# Nanobody replacements against an XRE family transcriptional regulator

The target is an XRE family transcriptional regulator from the Rhizobium/Agrobacterium group.

Target sequence: MSKSLSSAEHEQLIRMITRKRHAAGYTQEYVSKAIGQHQSYMAKLETGQRRLDVVEYIAISKVIGFDPAAELQVLATQFDLASFRG

Starting nanobody, numbered sequentially along the chain: QVQLQESGGGLVQPGGSLRLSCAASGSISGILAMGWYRQAPGKQREPVAISNYEGTTRYAEPVKGRFTISRDNAQNKVYLQMNSLKPEDTAVYYCWLGDEGSDEFSWGQGTQVTVSS

A model of the two together, with the target as the first chain:
């Protein structure tokens, strides 16, 4: 596992995505398939087992239906570089 | 753990109505949404209706205008009023709940709805 996967900052990103998916009523399998990934993709992402790149993040936001820029701004405001570097 | 119990299913003639109920109990951290999925024999489970805590209500296209979802937040219940029922609405209906404490939905055991002459 890379250090970003174990970071509080990565966990906050994933928790936001999980909350948005729940509020939209989509299963993990549905979102995985809708972005052209294996059916286990979202489950692995949401349990911290895989990285998320920016393009994947944007794709997920389009399927779930949230503003990816607005949510990134919130995360960036709370980002702690010293904690992340570890 | 969250437990969900559906009720209100049954046999009804085309054009009839049913009201499904679902009660949530157990270790609930914070409900984000509740709703209904359904599964007809040999088909994949598909969404029917959602009511989330931000105030959004959404319906699958085949049921729009015929089904109405509502909630009782004090009792952690969700309801599905199903009017103008058609044979294609025949399915097992599953209540689901999205909770802050879990990455997966919690699902009920399902209640059978059969629409036939």
């Amino acid at each position: 596992m890379s250090k970003s996967l174990s970071s509080a900052e990565h966990e906050q990103l994933i928790r936001m995505i999980t909350r948005k998916r729940h509020a939209a009523g989509y299963t993990q399998e549905y979102v995985s398939k809708a972005i052209g990934q294996h059916q286990s993709y979202m489950a692995k992402l949401e349990t911290g087992q895989r990285r998320l790149d920016v393009v994947e993040y944007i794709a997920i936001s389009k399927v779930i239906g949230f503003d990816p820029a607005a949510e990134l701004q919130v995360l960036a405001t709370q980002f702690d570089l010293a904690s992340f570097r570890g | 753990q969250v437990q969900l119990q559906e009720s209100g299913g049954g046999l009804v003639q085309p054009g009839g109505s049913l009201r499904l109920s679902c009660a949530a109990s157990g270790s609930i951290s914070g409900i984000l949404a509740m709703g209904w999925y359904r599964q007809a024999p040999g088909k994949q489970r598909e969404p029917v209706a959602i009511s989330n805590y931000e105030g959004t209500t959404r319906y699958a296209e085949p049921v729009k205008g015929r089904f109405t979802i509502s909630r009782d937040n004090a009792q952690n219940k969700v309801y599905l009023q199903m009017n103008s029922l058609k044979p294609e609405d025949t399915a097992v209906y599953y209540c689901w709940l999205g909770d802050e404490g879990s990455d997966e939905f919690s699902w009920g055991q399902g209640t059978q709805v059969t629409v036939s002459s």

All structures and binding effects here are computed predictions, with nothing measured in the lab.

## Trial 1: L32I and R58K

Do L32I and R58K help or harm binding?

Result: They help, in the prediction, and become the baseline. In CDR1, Ile32 keeps leucine's contacts with target Arg19 and His22 and adds Ala23. In CDR2, Lys58 hydrogen-bonds to the target's Ala24 backbone, as arginine did. Binder Glu100 also gains packing against target Arg19. A closer fit may explain the gain, though neither replacement is tested alone.

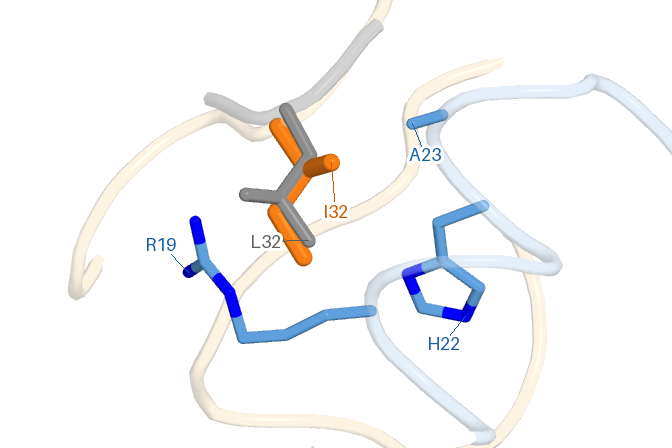
L32I beside target Arg19, His22 and Ala23, with the old side chain gray, the new one orange and the target's residues blue. In every panel, a dashed line is a polar contact in that particular model; some don't hold up in repeat predictions, and the text doesn't count them.

## Trial 2: E104D and F105R

Should E104D with F105R be avoided?

Result: Yes, predicted binding drops sharply. No reliable pose emerges. In the baseline's CDR3, Glu104 only grazes the target, while Phe105 rests against target His22, Gly25, Tyr26 and Thr27. Trading that ring for a flexible, charged chain is the likelier cause.

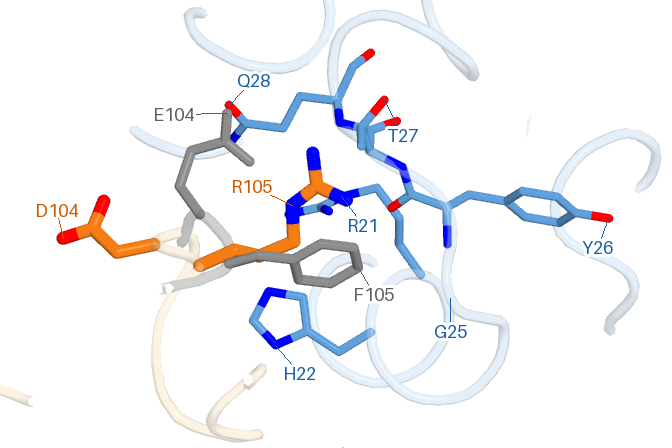
F105R and E104D, overlaid on the baseline pose near target His22, Tyr26 and Gln28.

## Trial 3: D103N

True or false: D103N would favor binding.

Result: True, as modelled, and it joins the baseline. This CDR3 residue keeps its backbone hydrogen bonds to target Arg21 and His22. Asparagine also packs against target Glu46 and hydrogen-bonds to its backbone. In this setting, a neutral amide that can donate a hydrogen bond seems to suit the acidic neighbor better.

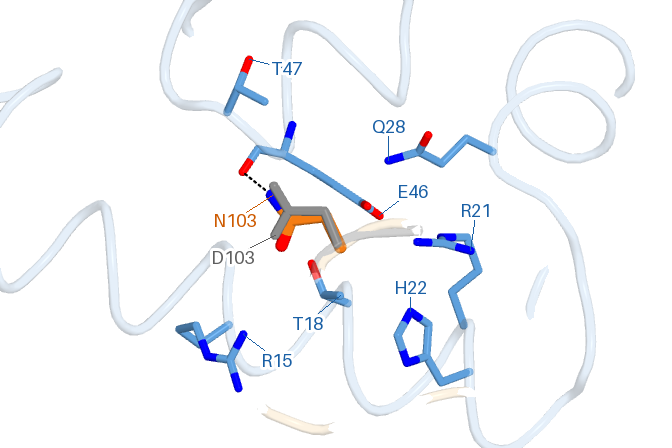
D103N with target Arg21, His22 and Glu46.

## Trial 4: E100W

Does E100W help or harm?

Result: It harms predicted binding badly. In CDR3, Glu100's salt bridge to target Arg19 gives way to tryptophan packing, and the pose shifts. The shift suggests trouble accommodating the large ring, beyond any cost of losing the charge.

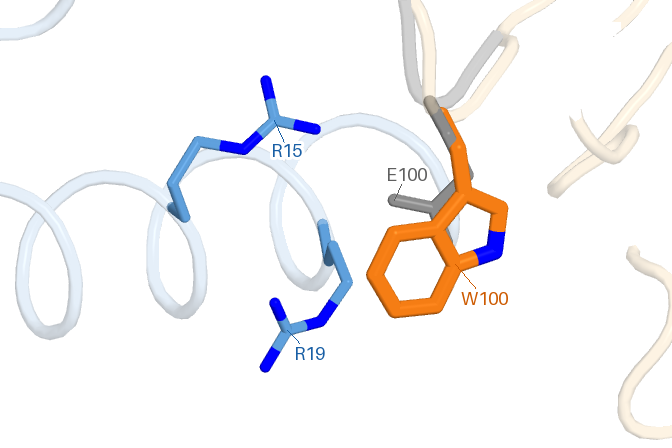
E100W with target Arg15 and Arg19.

## Trial 5: F105Y

Is F105Y one to avoid?

Result: Yes, computed binding falls steeply. Tyr105 keeps phenylalanine's packing and adds hydrogen bonds to the backbone of target Arg21 and Tyr26, so the contacts do not explain the loss. Perhaps the site accommodates a polar hydroxyl poorly.

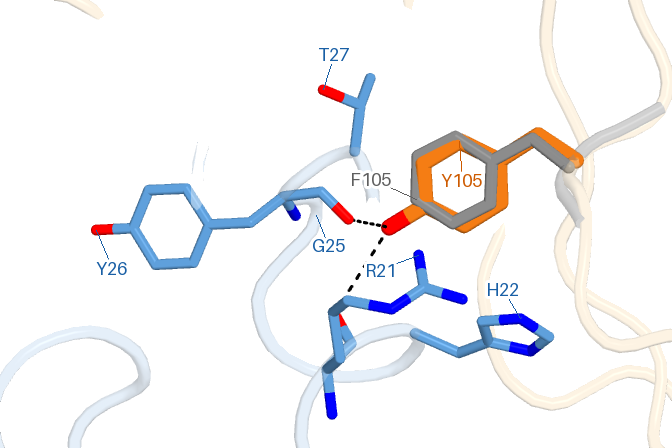
F105Y with target Arg21, His22 and Tyr26.

## Trial 6: E100Q and F105W

True or false: E100Q with F105W would improve on the baseline.

Result: False; the pair is predicted to weaken binding. Gln100 loses the salt bridge to target Arg19. Trp105 still lies against target Gly25, Tyr26 and Thr27, but hydrogen-bonds to His22 instead of packing on it.

Binder Ser102 gains a backbone hydrogen bond to target His22 while Asn103 loses one, and framework Tyr37 lets go of target Gly25 and Thr27. The larger ring may be crowding its neighbors.

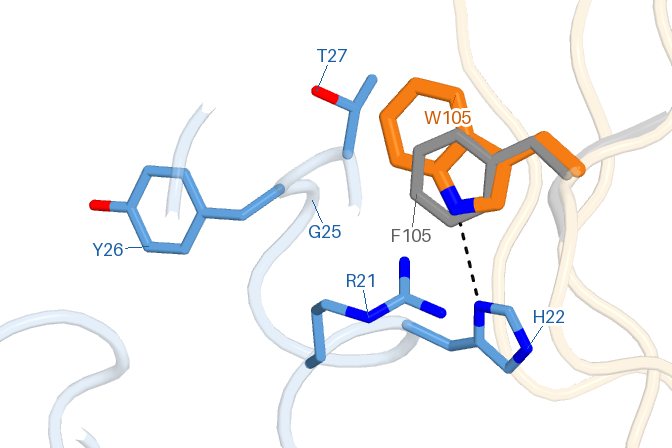
F105W with target His22, Gly25, Tyr26 and Thr27.

## Trial 7: D99L

Does D99L help or harm?

Result: Neither, really; predicted binding holds and the baseline stays. Both side chains at this CDR3 position merely brush target His22, which may be why their chemistry matters little. A new backbone hydrogen bond from binder Ser102 to that histidine brings no clear benefit.

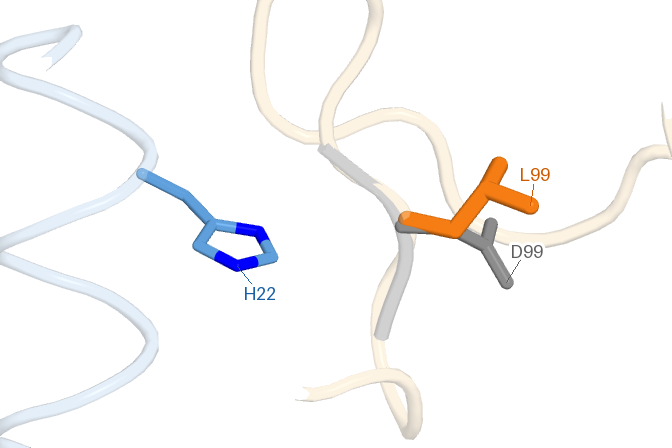
D99L beside target His22.

## Trial 8: A33G and G98T

Should A33G with G98T be avoided?

Result: Yes, modelled binding is far weaker. Gly33 in CDR1 loses a faint contact with target Ala23, and Thr98 in CDR3 packs on target His22, which glycine only skimmed. Meanwhile, binder Ile32, Asn103 and Phe105 lose packing on target Arg19, Glu46 and His22, respectively. Added bulk at 98 may displace better contacts, though Gly33 could also loosen its loop.

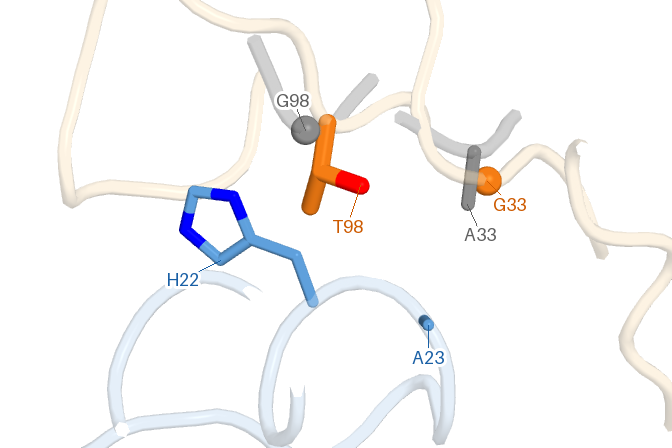
G98T and A33G with target His22 and Ala23.

## Trial 9: I32Y

True or false: I32Y would favor binding.

Result: False; it is predicted to disfavor binding strongly. Tyr32 still meets target Arg19 and His22 but gives up Ala23, which binder Tyr53 picks up. Binder Glu100 loses its salt bridge to target Arg19. The ring appears too bulky to preserve the local arrangement.

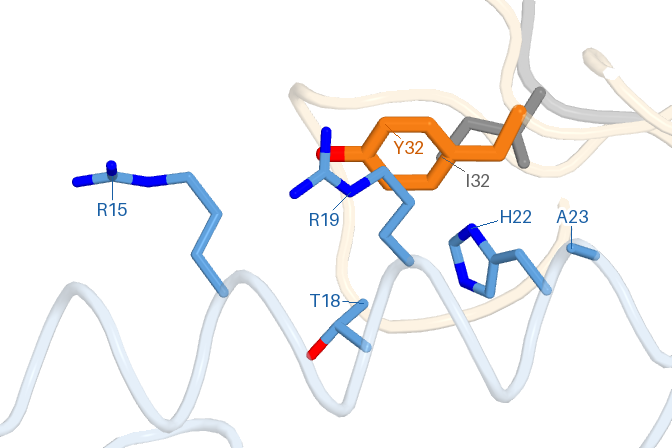
I32Y with target Arg19, His22 and Ala23.

## Trial 10: E100G and F105Y

Do E100G and F105Y help or harm?

Result: They do heavy harm to predicted binding. The complex has no dependable pose. Glycine cannot form the salt bridge to target Arg19, and Tyr105 was already costly alone, so Gly100's share is unclear.

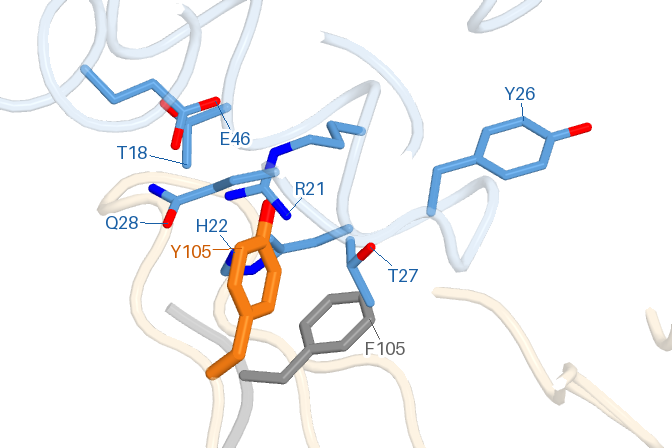
F105Y, overlaid on the baseline pose near target Arg21, His22 and Tyr26.

## Trial 11: G98K and N103V

Is it best to avoid G98K with N103V?

Result: Yes, expected binding drops a long way. Lys98 presses on target His22, while Val103 loses asparagine's hydrogen bonds to target Arg21, His22 and Glu46. Binder Ile32 leaves target Arg19 and His22, and binder Asn52 stops packing on target Ala23.

New framework contacts, from Tyr37 to target Thr27 and from Pro47 to target Tyr26 and Tyr30, do not compensate. Crowding at 98 and lost hydrogen bonds at 103 could both contribute.

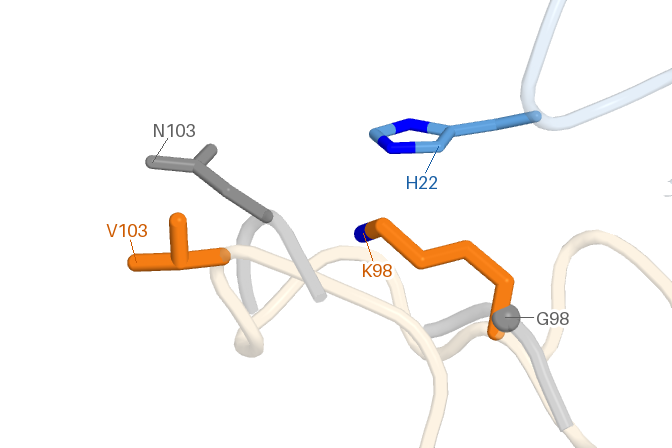
N103V and G98K near target His22, with the old binder overlaid on the new pose.

## Trial 12: I32W and F105H

True or false: I32W with F105H would strengthen binding.

Result: False; predicted binding is much worse. The variant finds no convincing pose. Both original residues pack on target His22. Tryptophan adds bulk at 32 and histidine adds polarity at 105, echoing the earlier tyrosines, so either could be responsible.

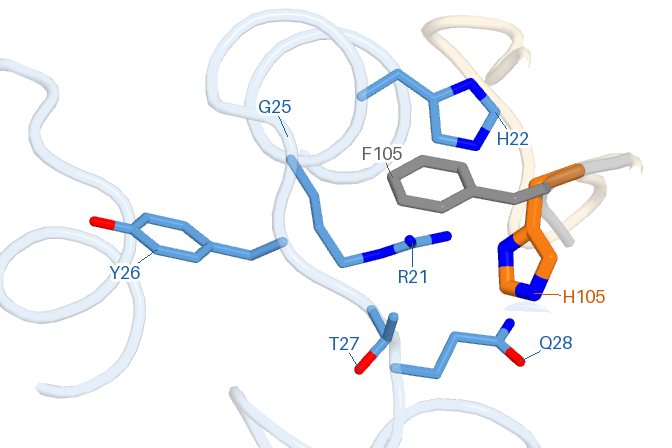
F105H, overlaid on the baseline pose near target His22, Gly25, Tyr26 and Thr27.

## Trial 13: I50T and E100S

Do I50T and E100S help or harm?

Result: Neither; computed binding is about level, and the baseline stands. In CDR2, Ile50's packing on target Ala24 fades to a light touch with threonine. Ser100 makes no lasting contact. The Glu100 salt bridge to target Arg19 therefore looks dispensable here, which points toward bulk as the problem with Trp100.

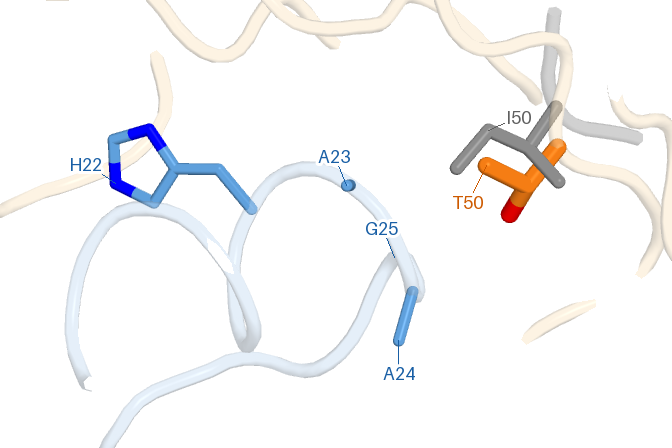
I50T with target Ala23, Ala24 and Gly25.

## Trial 14: I50L and Y53D

Should I50L with Y53D be avoided?

Result: No, the pair boosts predicted binding and is carried into the baseline. Leu50 packs on target Ala24 as isoleucine did. Also in CDR2, Tyr53 had no stable contact, whereas Asp53 forms a salt bridge with target Arg19. That charge pairing is the likelier source of the gain, although it is not isolated.

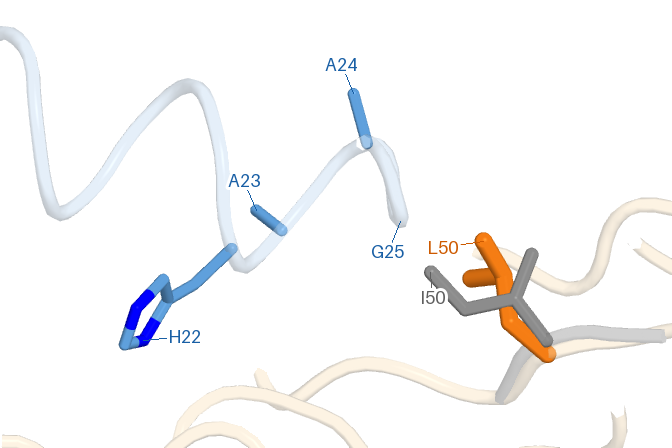
I50L with target Ala23, Ala24 and Gly25.

## Trial 15: E104T

True or false: E104T would favor binding.

Result: False; modelled binding is essentially unaffected, so Glu104 stays. Glutamate skims target Arg21, His22 and Gln28, and threonine skims the last two. This position seems to contribute little.

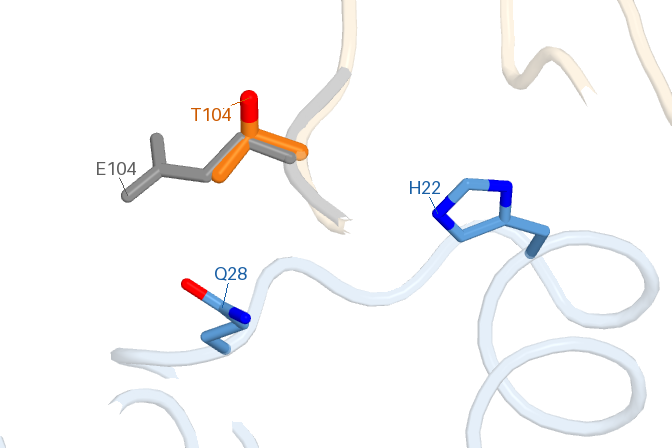
E104T with target His22 and Gln28.

## Trial 16: A33Y and E104I

Do A33Y and E104I help or harm?

Result: They harm predicted binding severely. No trustworthy pose is found. Binder Ala33 sits just within reach of target His22 and Ala23, where a tyrosine may not fit. Position 104 tolerated threonine, making Tyr33 the stronger suspect without clearing Ile104.

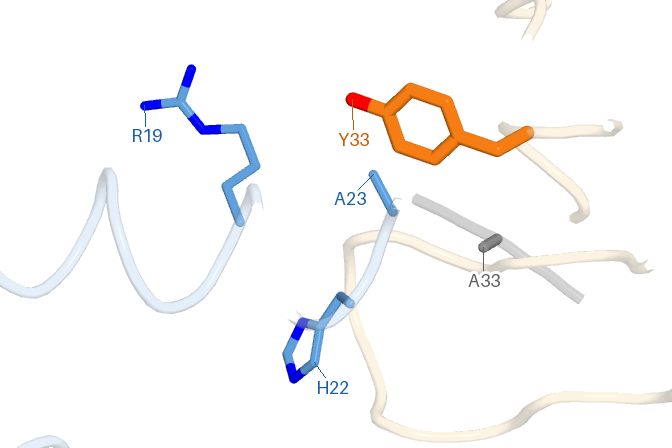
A33Y with target Arg19, His22 and Ala23.

## Trial 17: I32Q and D99W

Should I32Q with D99W be avoided?

Result: Not necessarily; the prediction is neutral, and the baseline is kept. Gln32 retains packing on target Arg19, drops Ala23 and trades packing on His22 for a hydrogen bond. Trp99, like aspartate, hardly meets that histidine. Binder Glu54 gains salt bridges to target Arg19 and Lys20, which may offset the lost packing.

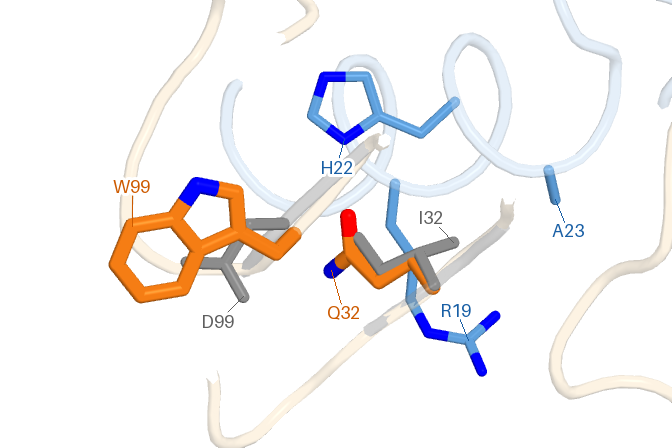
I32Q and D99W with target Arg19, His22 and Ala23.

## Trial 18: N103D

True or false: N103D would favor binding.

Result: False; predicted binding is about the same, and Asn103 remains. Aspartate keeps the backbone hydrogen bonds to target Arg21 and His22, but loses the Glu46 contacts and places a like charge near it. The contacts do not explain why this reversal of trial 3 costs so little. Asparagine's advantage may depend on the rest of the design.

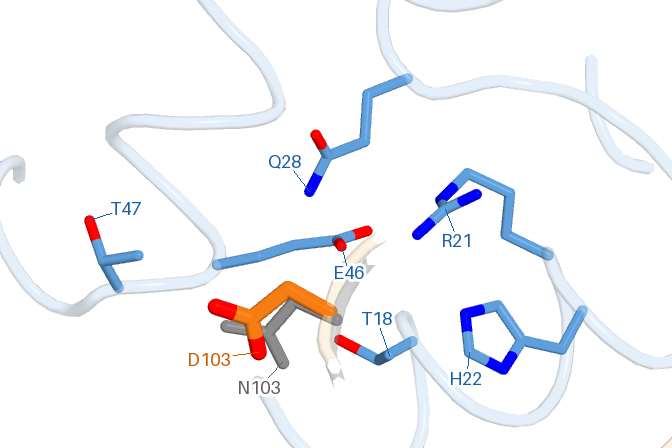
N103D with target Arg21, His22 and Glu46.

## The overall best design

The best design comes from trial 14 and carries L32I, I50L, Y53D, R58K and D103N. It is predicted to bind far better than the starting nanobody, with a confidently modelled interface.

Final sequence: QVQLQESGGGLVQPGGSLRLSCAASGSISGIIAMGWYRQAPGKQREPVALSNDEGTTKYAEPVKGRFTISRDNAQNKVYLQMNSLKPEDTAVYYCWLGDEGSNEFSWGQGTQVTVSS

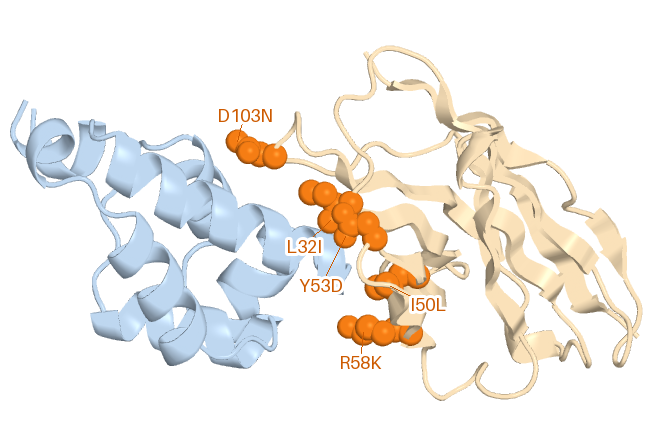
The final complex, with the target pale blue, the binder pale orange and side chains that differ from the start as orange spheres.

## What this target wants from a binder

The predictions favor a close fit along target Arg19 to Thr27, where a helix runs into a loop. Phenylalanine at binder position 105 covers target His22 and Gly25 to Thr27, and every variant replacing it fares worse. Binder Tyr37, Trp96 and Trp107 also contact the loop, though none was varied.

Medium-sized side chains are favored at binder positions 32 and 50: isoleucine against target Arg19, His22 and Ala23, and leucine against target Ala24. Acidic residues at 53 and 100 pair with target Arg19, although the bridge from 100 appears optional. Binder Asn52, Lys58 and Asn103 hydrogen-bond to the target's backbone at Ala23, Ala24 and Glu46, respectively, with aspartate also tolerated at 103 in the final design.

The predictions argue against large rings at binder positions 32 and 100. On the weaker evidence of paired replacements, they also favor keeping Ala33 and Gly98 and avoiding valine at 103. Position 99 is permissive, and 104 accepts threonine. Extra hydrogen bonds alone, as Tyr105 shows, do not guarantee better predicted binding.